A phenylalanine on a loop, just past a helix and close to a pair of methionines, marks the site studied here on a type II toxin-antitoxin system RelE/ParE family toxin from Brevundimonas sp. The binder is a nanobody of 121 residues. All structures and binding effects described here are computed, and none has been measured.

Target sequence: MNRAVVYTLAAERDLLAIYRFIARDKPDAALAYVTDIREKLESLAEFPMMGRAVGKARLWPVQPNALAKYRVLQREVEIIRIVYAGQGL

Starting nanobody: QVQLVESGGGLVQAGGSLRLSCAASGYTRNFRKPGWFRQAPGKEREGVAAMNNPTGITLYADSVKGRFTISRDKGKNTVYLQMDSLKPEDTATYYCAAYPIKPIFDIETHWGQGTQVTVSS

Here is the predicted structure of the unmutated complex.
């Protein structure tokens, strides 16, 4: 069965910040962008070893300009950060 | 202990196709979630495609989605990677991997020796 996807407080704040930044001009696009990130991370939890290992964490591209940093736990994939480059910020 | 042998690599022009095979032998209980990874010179190994054998669910890296297809031979311990519309950026050594029954850590991931794919422009 798939591991549960859980977000740290920092990762939830990262998502909110990304949403708010895009939504200043394009609220529907902001919602779609963040929704797509969450959906991709649910799919990643089925195959948590696909991300590039960096120490005890892993990195996985979730958008052309966003990377998810996560770690694999016994019953969870914990999303630690979502790093946004912000093209068109 | 599972043993994995990749085959099917070669030299191909951009736009061409190759089909990689991964034959598993030995203790194949760990061949539940096979995957393909690749490593270009000077780069980190990256995941390309993976499959849950029992469910058929797949995941692809965005860079290969729509061009590569992972599949399996039902009844045999063989997994394939069909690679279409190949680009020079796909040039790498391709590895198949088998995850253990408990894929908590990648230290139990089993790797093959790799097969070279070279895409000329």
């Amino acid at each position: 069965m798939n591991r549960a996807v859980v977000y740290t407080l920092a990762a939830e704040r990262d998502l909110l910040a990304i949403y708010r930044f895009i939504a200043r001009d394009k609220p529907d696009a902001a919602l779609a962008y963040v929704t797509d990130i969450r959906e991709k991370l649910e799919s990643l939890a089925e195959f948590p070893m696909m991300g590039r290992a960096v120490g005890k964490a892993r990195l996985w591209p979730v958008q052309p300009n966003a990377l998810a940093k996560y770690r694999v736990l016994q019953r969870e994939v914990e999303i630690i950060r979502i790093v946004y480059a912000g093209q068109g910020l | 202990q599972v043993q994995l042998v990749e085959s099917g690599g070669g030299l191909v022009q951009a736009g061409g196709s190759l089909r990689l095979s991964c034959a598993a032998s030995g203790y194949t209980r760990n061949f539940r979630k096979p995957g393909w990874f690749r490593q270009a010179p000077g780069k980190e190994r990256e995941g390309v495609a993976a499959m849950n054998n029992p469910t058929g669910i797949t995941l692809y890296a965005d860079s290969v989605k729509g061009r590569f297809t992972i599949s399996r031979d039902k009844g045999k311990n063989t997994v394939y990677l069909q690679m279409d519309s190949l680009k020079p950026e796909d040039t790498a050594t391709y590895y198949c991997a088998a995850y253990p029954i408990k894929p908590i850590f990648d230290i139990e991931t089993h790797w093959g020796q790799g097969t070279q794919v070279t895409v000329s422009s």

Numbering is sequential along each chain, without an antibody scheme. Mutations are always in the binder, and each variant is made from and compared with the reference, the best design so far.

In the starting design, binder residues Ala50, Asn52, Ile57 and Leu59 of CDR2 surround target Phe47. The binder's Lys33 and Asn52 hydrogen-bond to target Glu46, while its Phe37 and Tyr99 cover target Met49.

Asn52→Met, in CDR2, lowers predicted affinity. Asparagine hydrogen-bonds to target Glu46 while resting against Phe47, and a methionine side chain cannot donate that bond. The variant has no reliable pose, so this explanation is an inference.

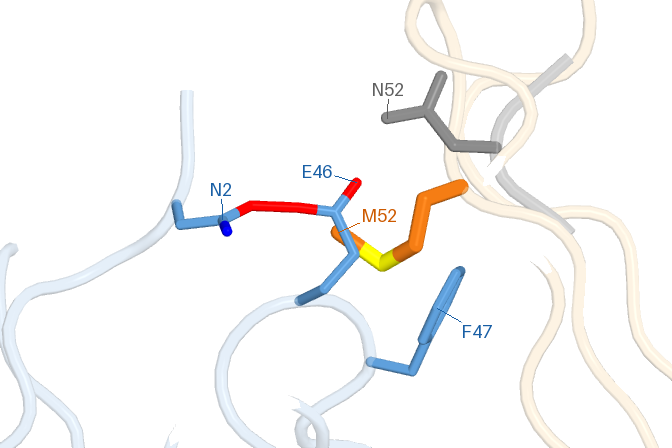
Asn52→Met laid onto the reference pose near target Glu46 and Phe47, with the old side chain gray, the new one orange and target residues blue. Dashes in these pictures mark polar contacts in a single prediction; a bond that most other predictions lack is treated as absent in the text.

Asn52→Arg with Tyr99→Ile, in CDR3, also ranks worse. Arginine could in principle pair with target Glu46 but may be too long for this spot, and isoleucine removes the ring that lies on target Met49. With no dependable model, the two effects cannot be separated.

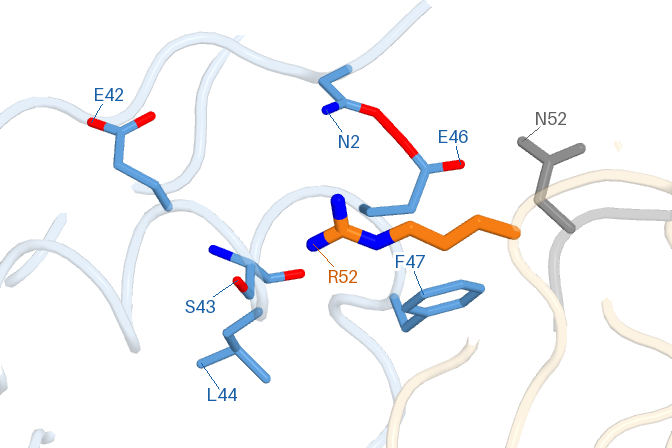
Asn52→Arg overlaid on the reference pose, with target Ser43, Leu44, Glu46 and Phe47.

The calculation disfavors Leu59→Ile combined with Asp106→His. Leu59 fits against a hydrophobic patch formed by target Leu44, Phe47, Met50 and Trp60, whereas Asp106, in CDR3, has no persistent contact. The pose is uncertain, but branching closer to the backbone may spoil the fit at position 59.

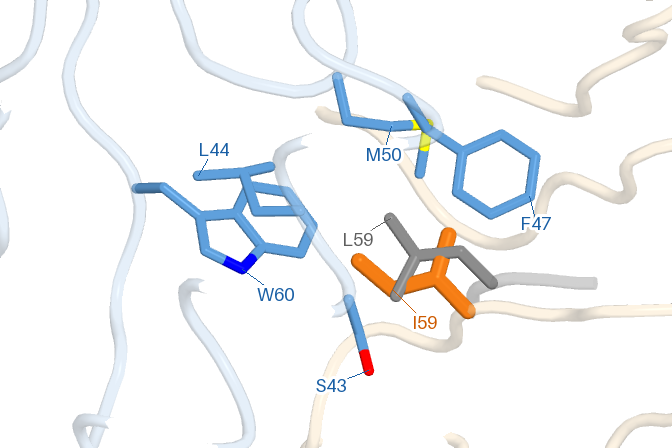
Leu59→Ile among target Leu44, Phe47, Met50 and Trp60.

With Leu59→Ser and Tyr99→Val, predicted affinity falls. Both mutations shrink side chains that cover nonpolar target surface, the patch around Phe47 and nearby Met49. Lost packing is a plausible cause, although the variant cannot be placed with confidence.

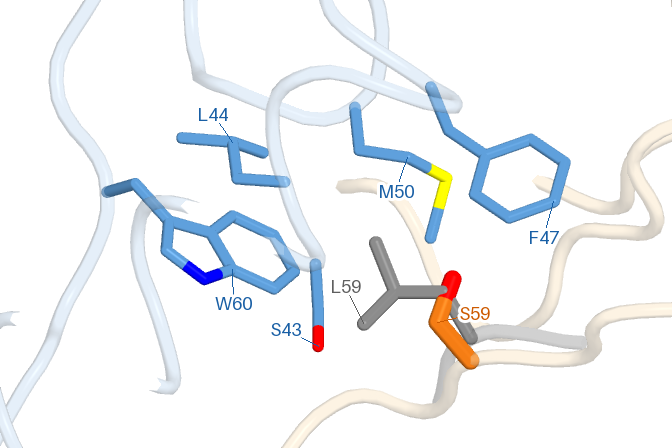
Leu59→Ser superposed on the reference pose beside target Leu44, Phe47, Met50 and Trp60.

Thr58→Tyr ranks worse on its own. This CDR2 threonine only grazes target Phe47 and the variant's binding mode is unresolved, so the contacts do not explain the result.

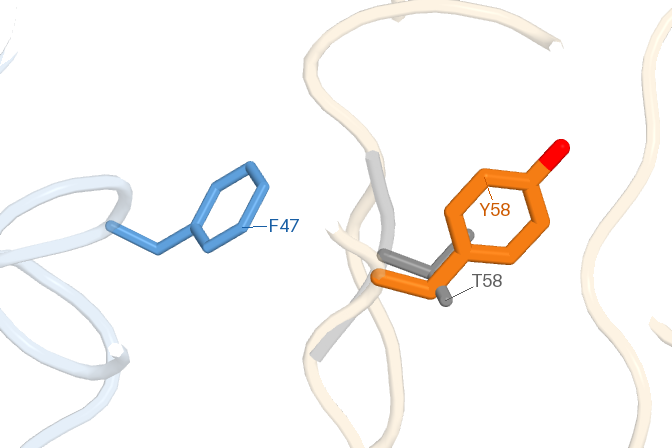
Thr58→Tyr laid onto the reference pose next to target Phe47.

Ile104→Phe, in CDR3, leaves the ranking essentially unchanged. A glancing contact with target Gln74 gives way to an equally faint one with Met49, so the ring appears to find little to pack against. The starting design remains the reference.

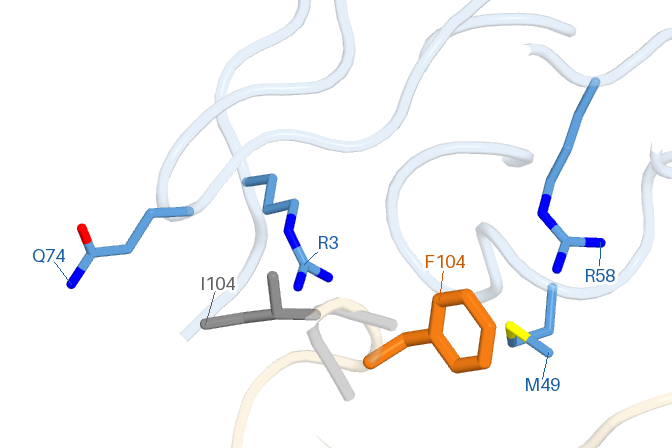
Ile104→Phe with target Arg3, Met49, Arg58 and Gln74.

Leu59→Ile paired with Pro103→Ala is disfavored by the calculation. Pro103, in CDR3, only brushes target Arg3, though it may stiffen its loop. No trustworthy pose emerges. Isoleucine at 59 has now ranked worse with different partners, which suggests, without isolating it, that the patch needs leucine's shape.

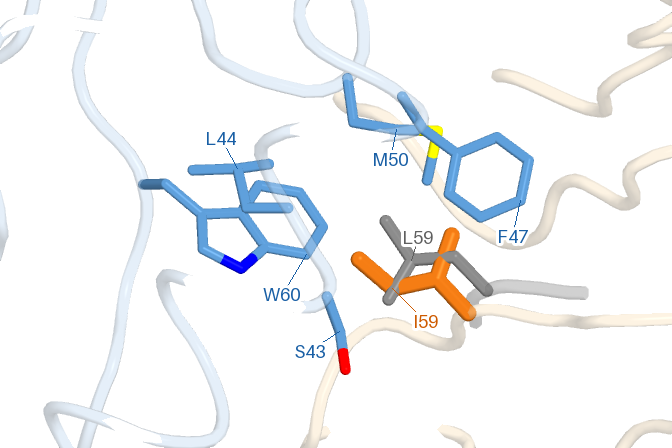
Leu59→Ile facing target Ser43, Leu44, Phe47, Met50 and Trp60.

Predicted affinity drops for Ile57→Gln with Leu59→Tyr. Both original side chains lie against target Phe47. Glutamine is more polar and tyrosine may be too bulky for the space leucine fills, but the model is too uncertain to confirm either idea.

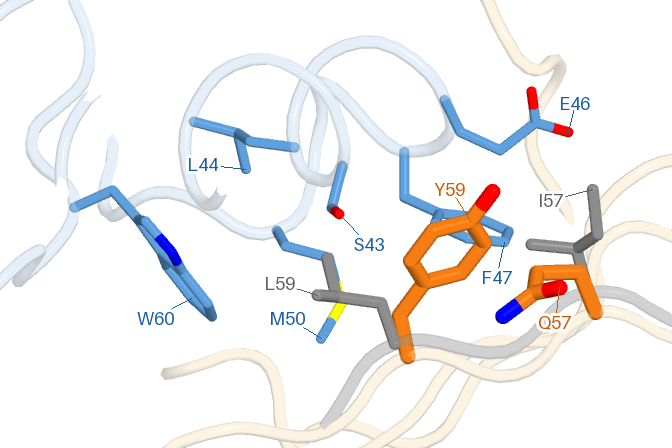
Ile57→Gln and Leu59→Tyr overlaid on the reference pose around target Glu46, Phe47, Met50 and Trp60.

Leu59→Gln with Tyr99→Glu ranks below the reference and yields no convincing complex. An amide now replaces the leucine on the hydrophobic patch, and a charge replaces the ring on target Met49. Burying such groups without polar partners is generally costly, which may account for the result.

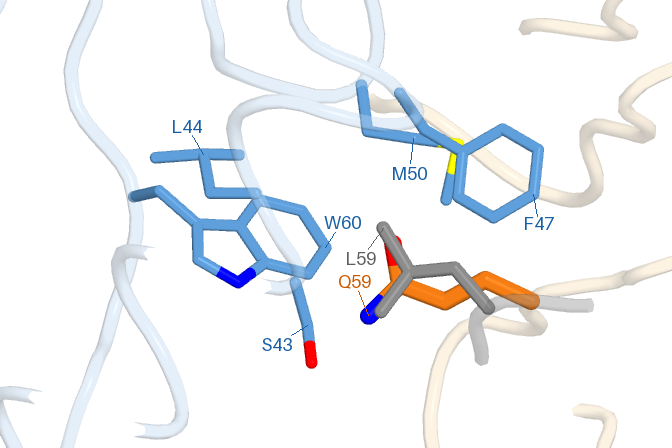
Leu59→Gln near target Leu44, Phe47, Met50 and Trp60.

Asn52→Thr lowers predicted affinity. Threonine can donate a hydrogen bond, but it is shorter and branched and may not reach target Glu46; its placement is uncertain. Together with the methionine and arginine variants, this suggests that both the length and the amide of asparagine matter.

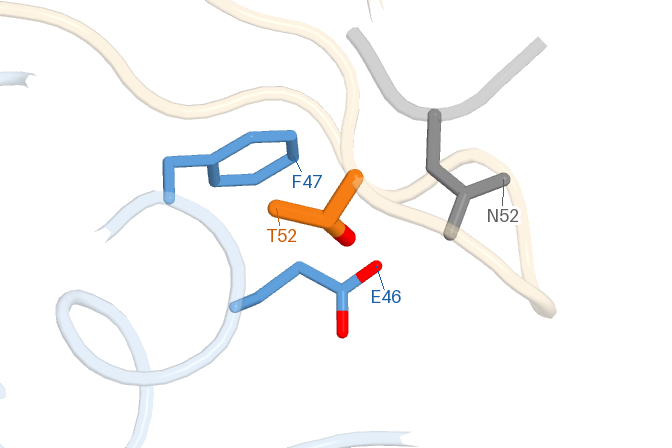
Asn52→Thr superposed on the reference pose by target Glu46 and Phe47.

For Ile57→Ser with Ile104→Leu, predicted affinity rises. Position 57 trades packing on target Phe47 for a hydrogen bond to Glu46, while the binder's Lys33 loses its salt bridge to that glutamate. Leu104 makes no lasting contact in this model. The serine hydroxyl is the more evident explanation, but neither mutation is tested alone. Both are carried into the new reference.

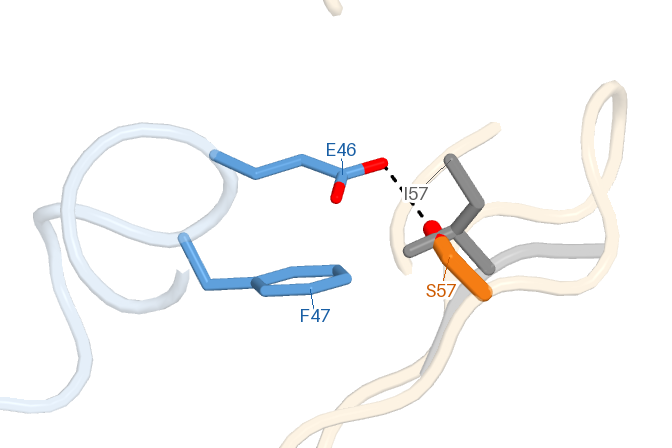
Ile57→Ser beside target Glu46 and Phe47.

Tyr99→Leu with Asp106→Gly ranks far worse. In the reference, Tyr99 rests on target Met49 and Asp106 just touches it. The variant lacks a credible pose. Leucine offers no flat face to the methionine, and glycine may loosen CDR3, so either could contribute.

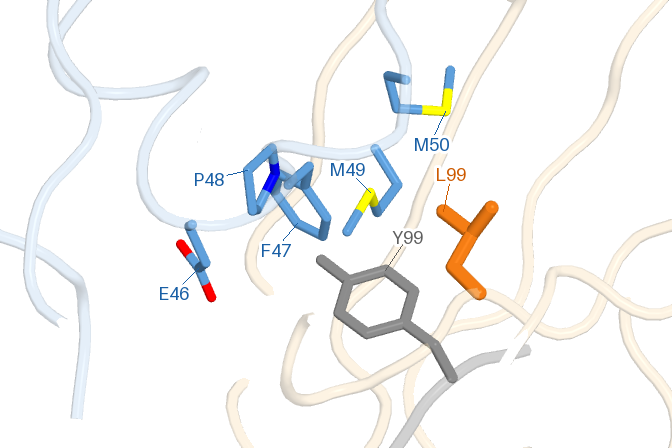
Tyr99→Leu alongside the target segment from Glu46 to Met50.

Tyr99→Trp with Ile107→Thr raises predicted affinity by a large margin. Tryptophan spans target Met49 and Met50, where tyrosine covers only Met49, and broad aromatic rings generally pack well on methionine. Thr107 gives up the isoleucine's contact with Met49.

Elsewhere in CDR3, Lys102 now leans on target Arg3, and Pro103 hydrogen-bonds to Arg3 through its backbone and contacts Met49. A backbone hydrogen bond between binder Gly47 and target Met50 is lost. The gain may reflect the larger ring, a resettled loop or both, and the pair joins the reference.

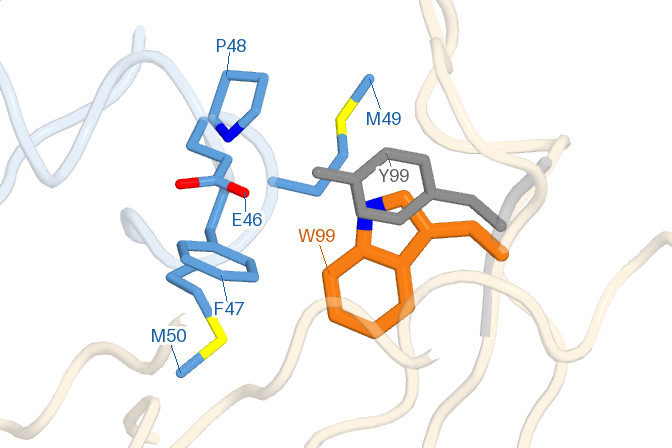
Tyr99→Trp with target Glu46, Phe47, Pro48, Met49 and Met50.

Pro34→Met, in CDR1, is favored by the calculation and is kept. Neither residue holds a steady contact with the target, and the only change noted is that binder Leu104 leaves target Gln74. The contacts do not explain the gain, which may arise within the nanobody.

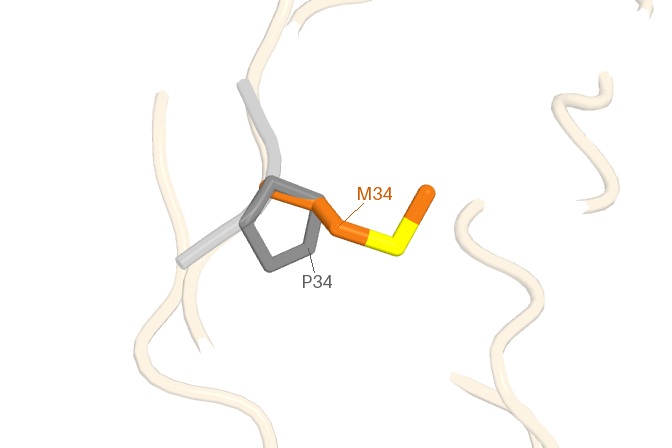
Pro34→Met, with no target residue close enough to be drawn.

Predicted affinity falls sharply with Ala50→Pro. The alanine's methyl group sits against target Phe47 and Met50. Proline removes a backbone NH and restricts the chain, so it may distort this part of CDR2, although no firm pose is available to show it.

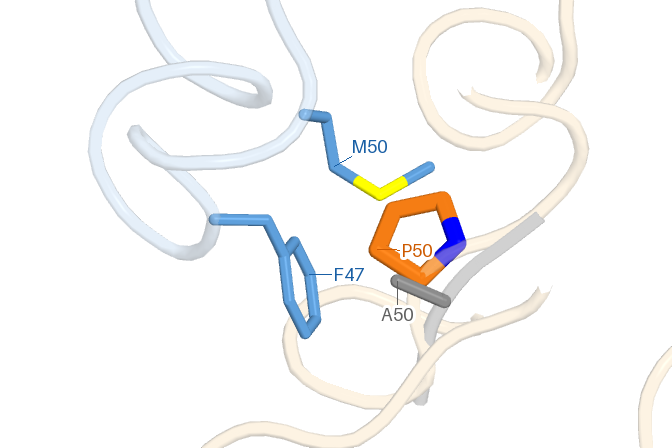
Ala50→Pro laid onto the reference pose near target Phe47 and Met50.

Lys33→Phe with Lys102→Gly ranks worse. In CDR1, phenylalanine keeps the contact with target Phe47 and adds Met49, but loses lysine's hydrogen bond to the Glu46 backbone. Gly102 no longer touches target Arg3. Binder Ser57 gains contact with Phe47, yet Trp99 leaves Met50, Pro103 loses its bond to Arg3, and Leu104 leaves Leu73. The added packing apparently fails to offset these losses, which cannot be assigned to one mutation.

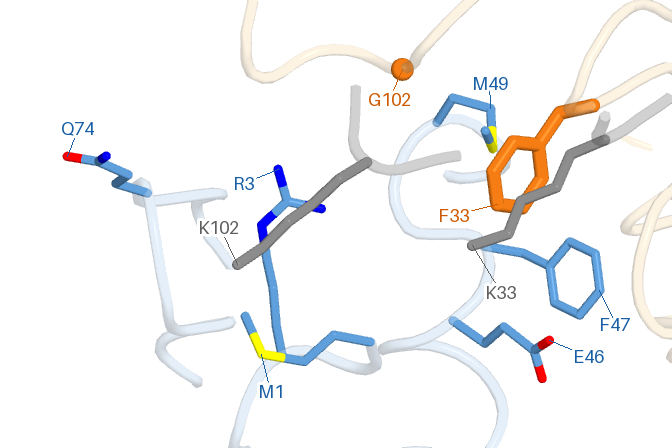
Lys33→Phe and Lys102→Gly with target Arg3, Glu46, Phe47 and Met49.

The best design overall carries Pro34→Met, Ile57→Ser, Tyr99→Trp, Ile104→Leu and Ile107→Thr. It ranks far better than the start, and its interface is predicted with confidence.

Final nanobody: QVQLVESGGGLVQAGGSLRLSCAASGYTRNFRKMGWFRQAPGKEREGVAAMNNPTGSTLYADSVKGRFTISRDKGKNTVYLQMDSLKPEDTATYYCAAWPIKPLFDTETHWGQGTQVTVSS

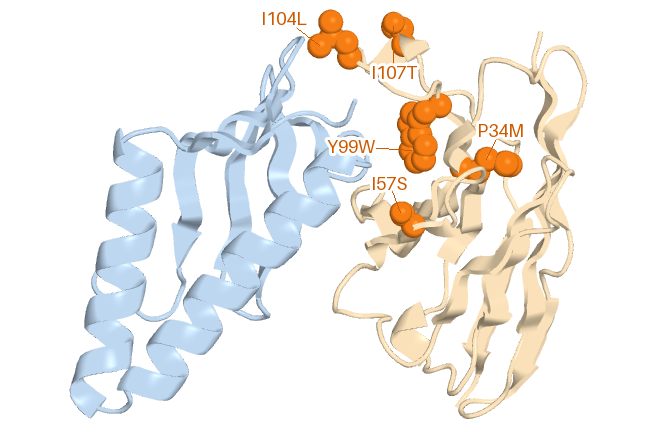
The whole final complex, with the target pale blue, the binder pale orange and side chains that differ from the start as orange spheres.

The predictions favor a binder that covers target Phe47, Met49 and Met50 with closely fitted side chains. That means leucine at 59, which also reaches target Ser43, Leu44 and Trp60, a small alanine at 50, and a large aromatic at 99, with tryptophan in the best design. Framework Phe37 adds to the cover on Met50. Target Glu46 is best met by hydrogen-bond donors, Asn52 and Lys33. Serine at 57 is also part of the favored design, though its bond to Glu46 is not among the final model's main contacts.

Around this core, the binder's Lys102 and Pro103 engage target Arg3, and Leu104 lies on target Val72 and Leu73. Acidic binder residues meet the target's basic ones: Asp62 and Asp106 form salt bridges with Lys40 and Arg58, and Glu44 rests against Arg52.

The calculation disfavors proline at 50, tyrosine at 58 and each tested replacement of Asn52. Variants that replace Leu59, put a nonaromatic residue at 99, or remove Lys33 and Lys102 together also rank worse, although that evidence comes entirely from paired mutations.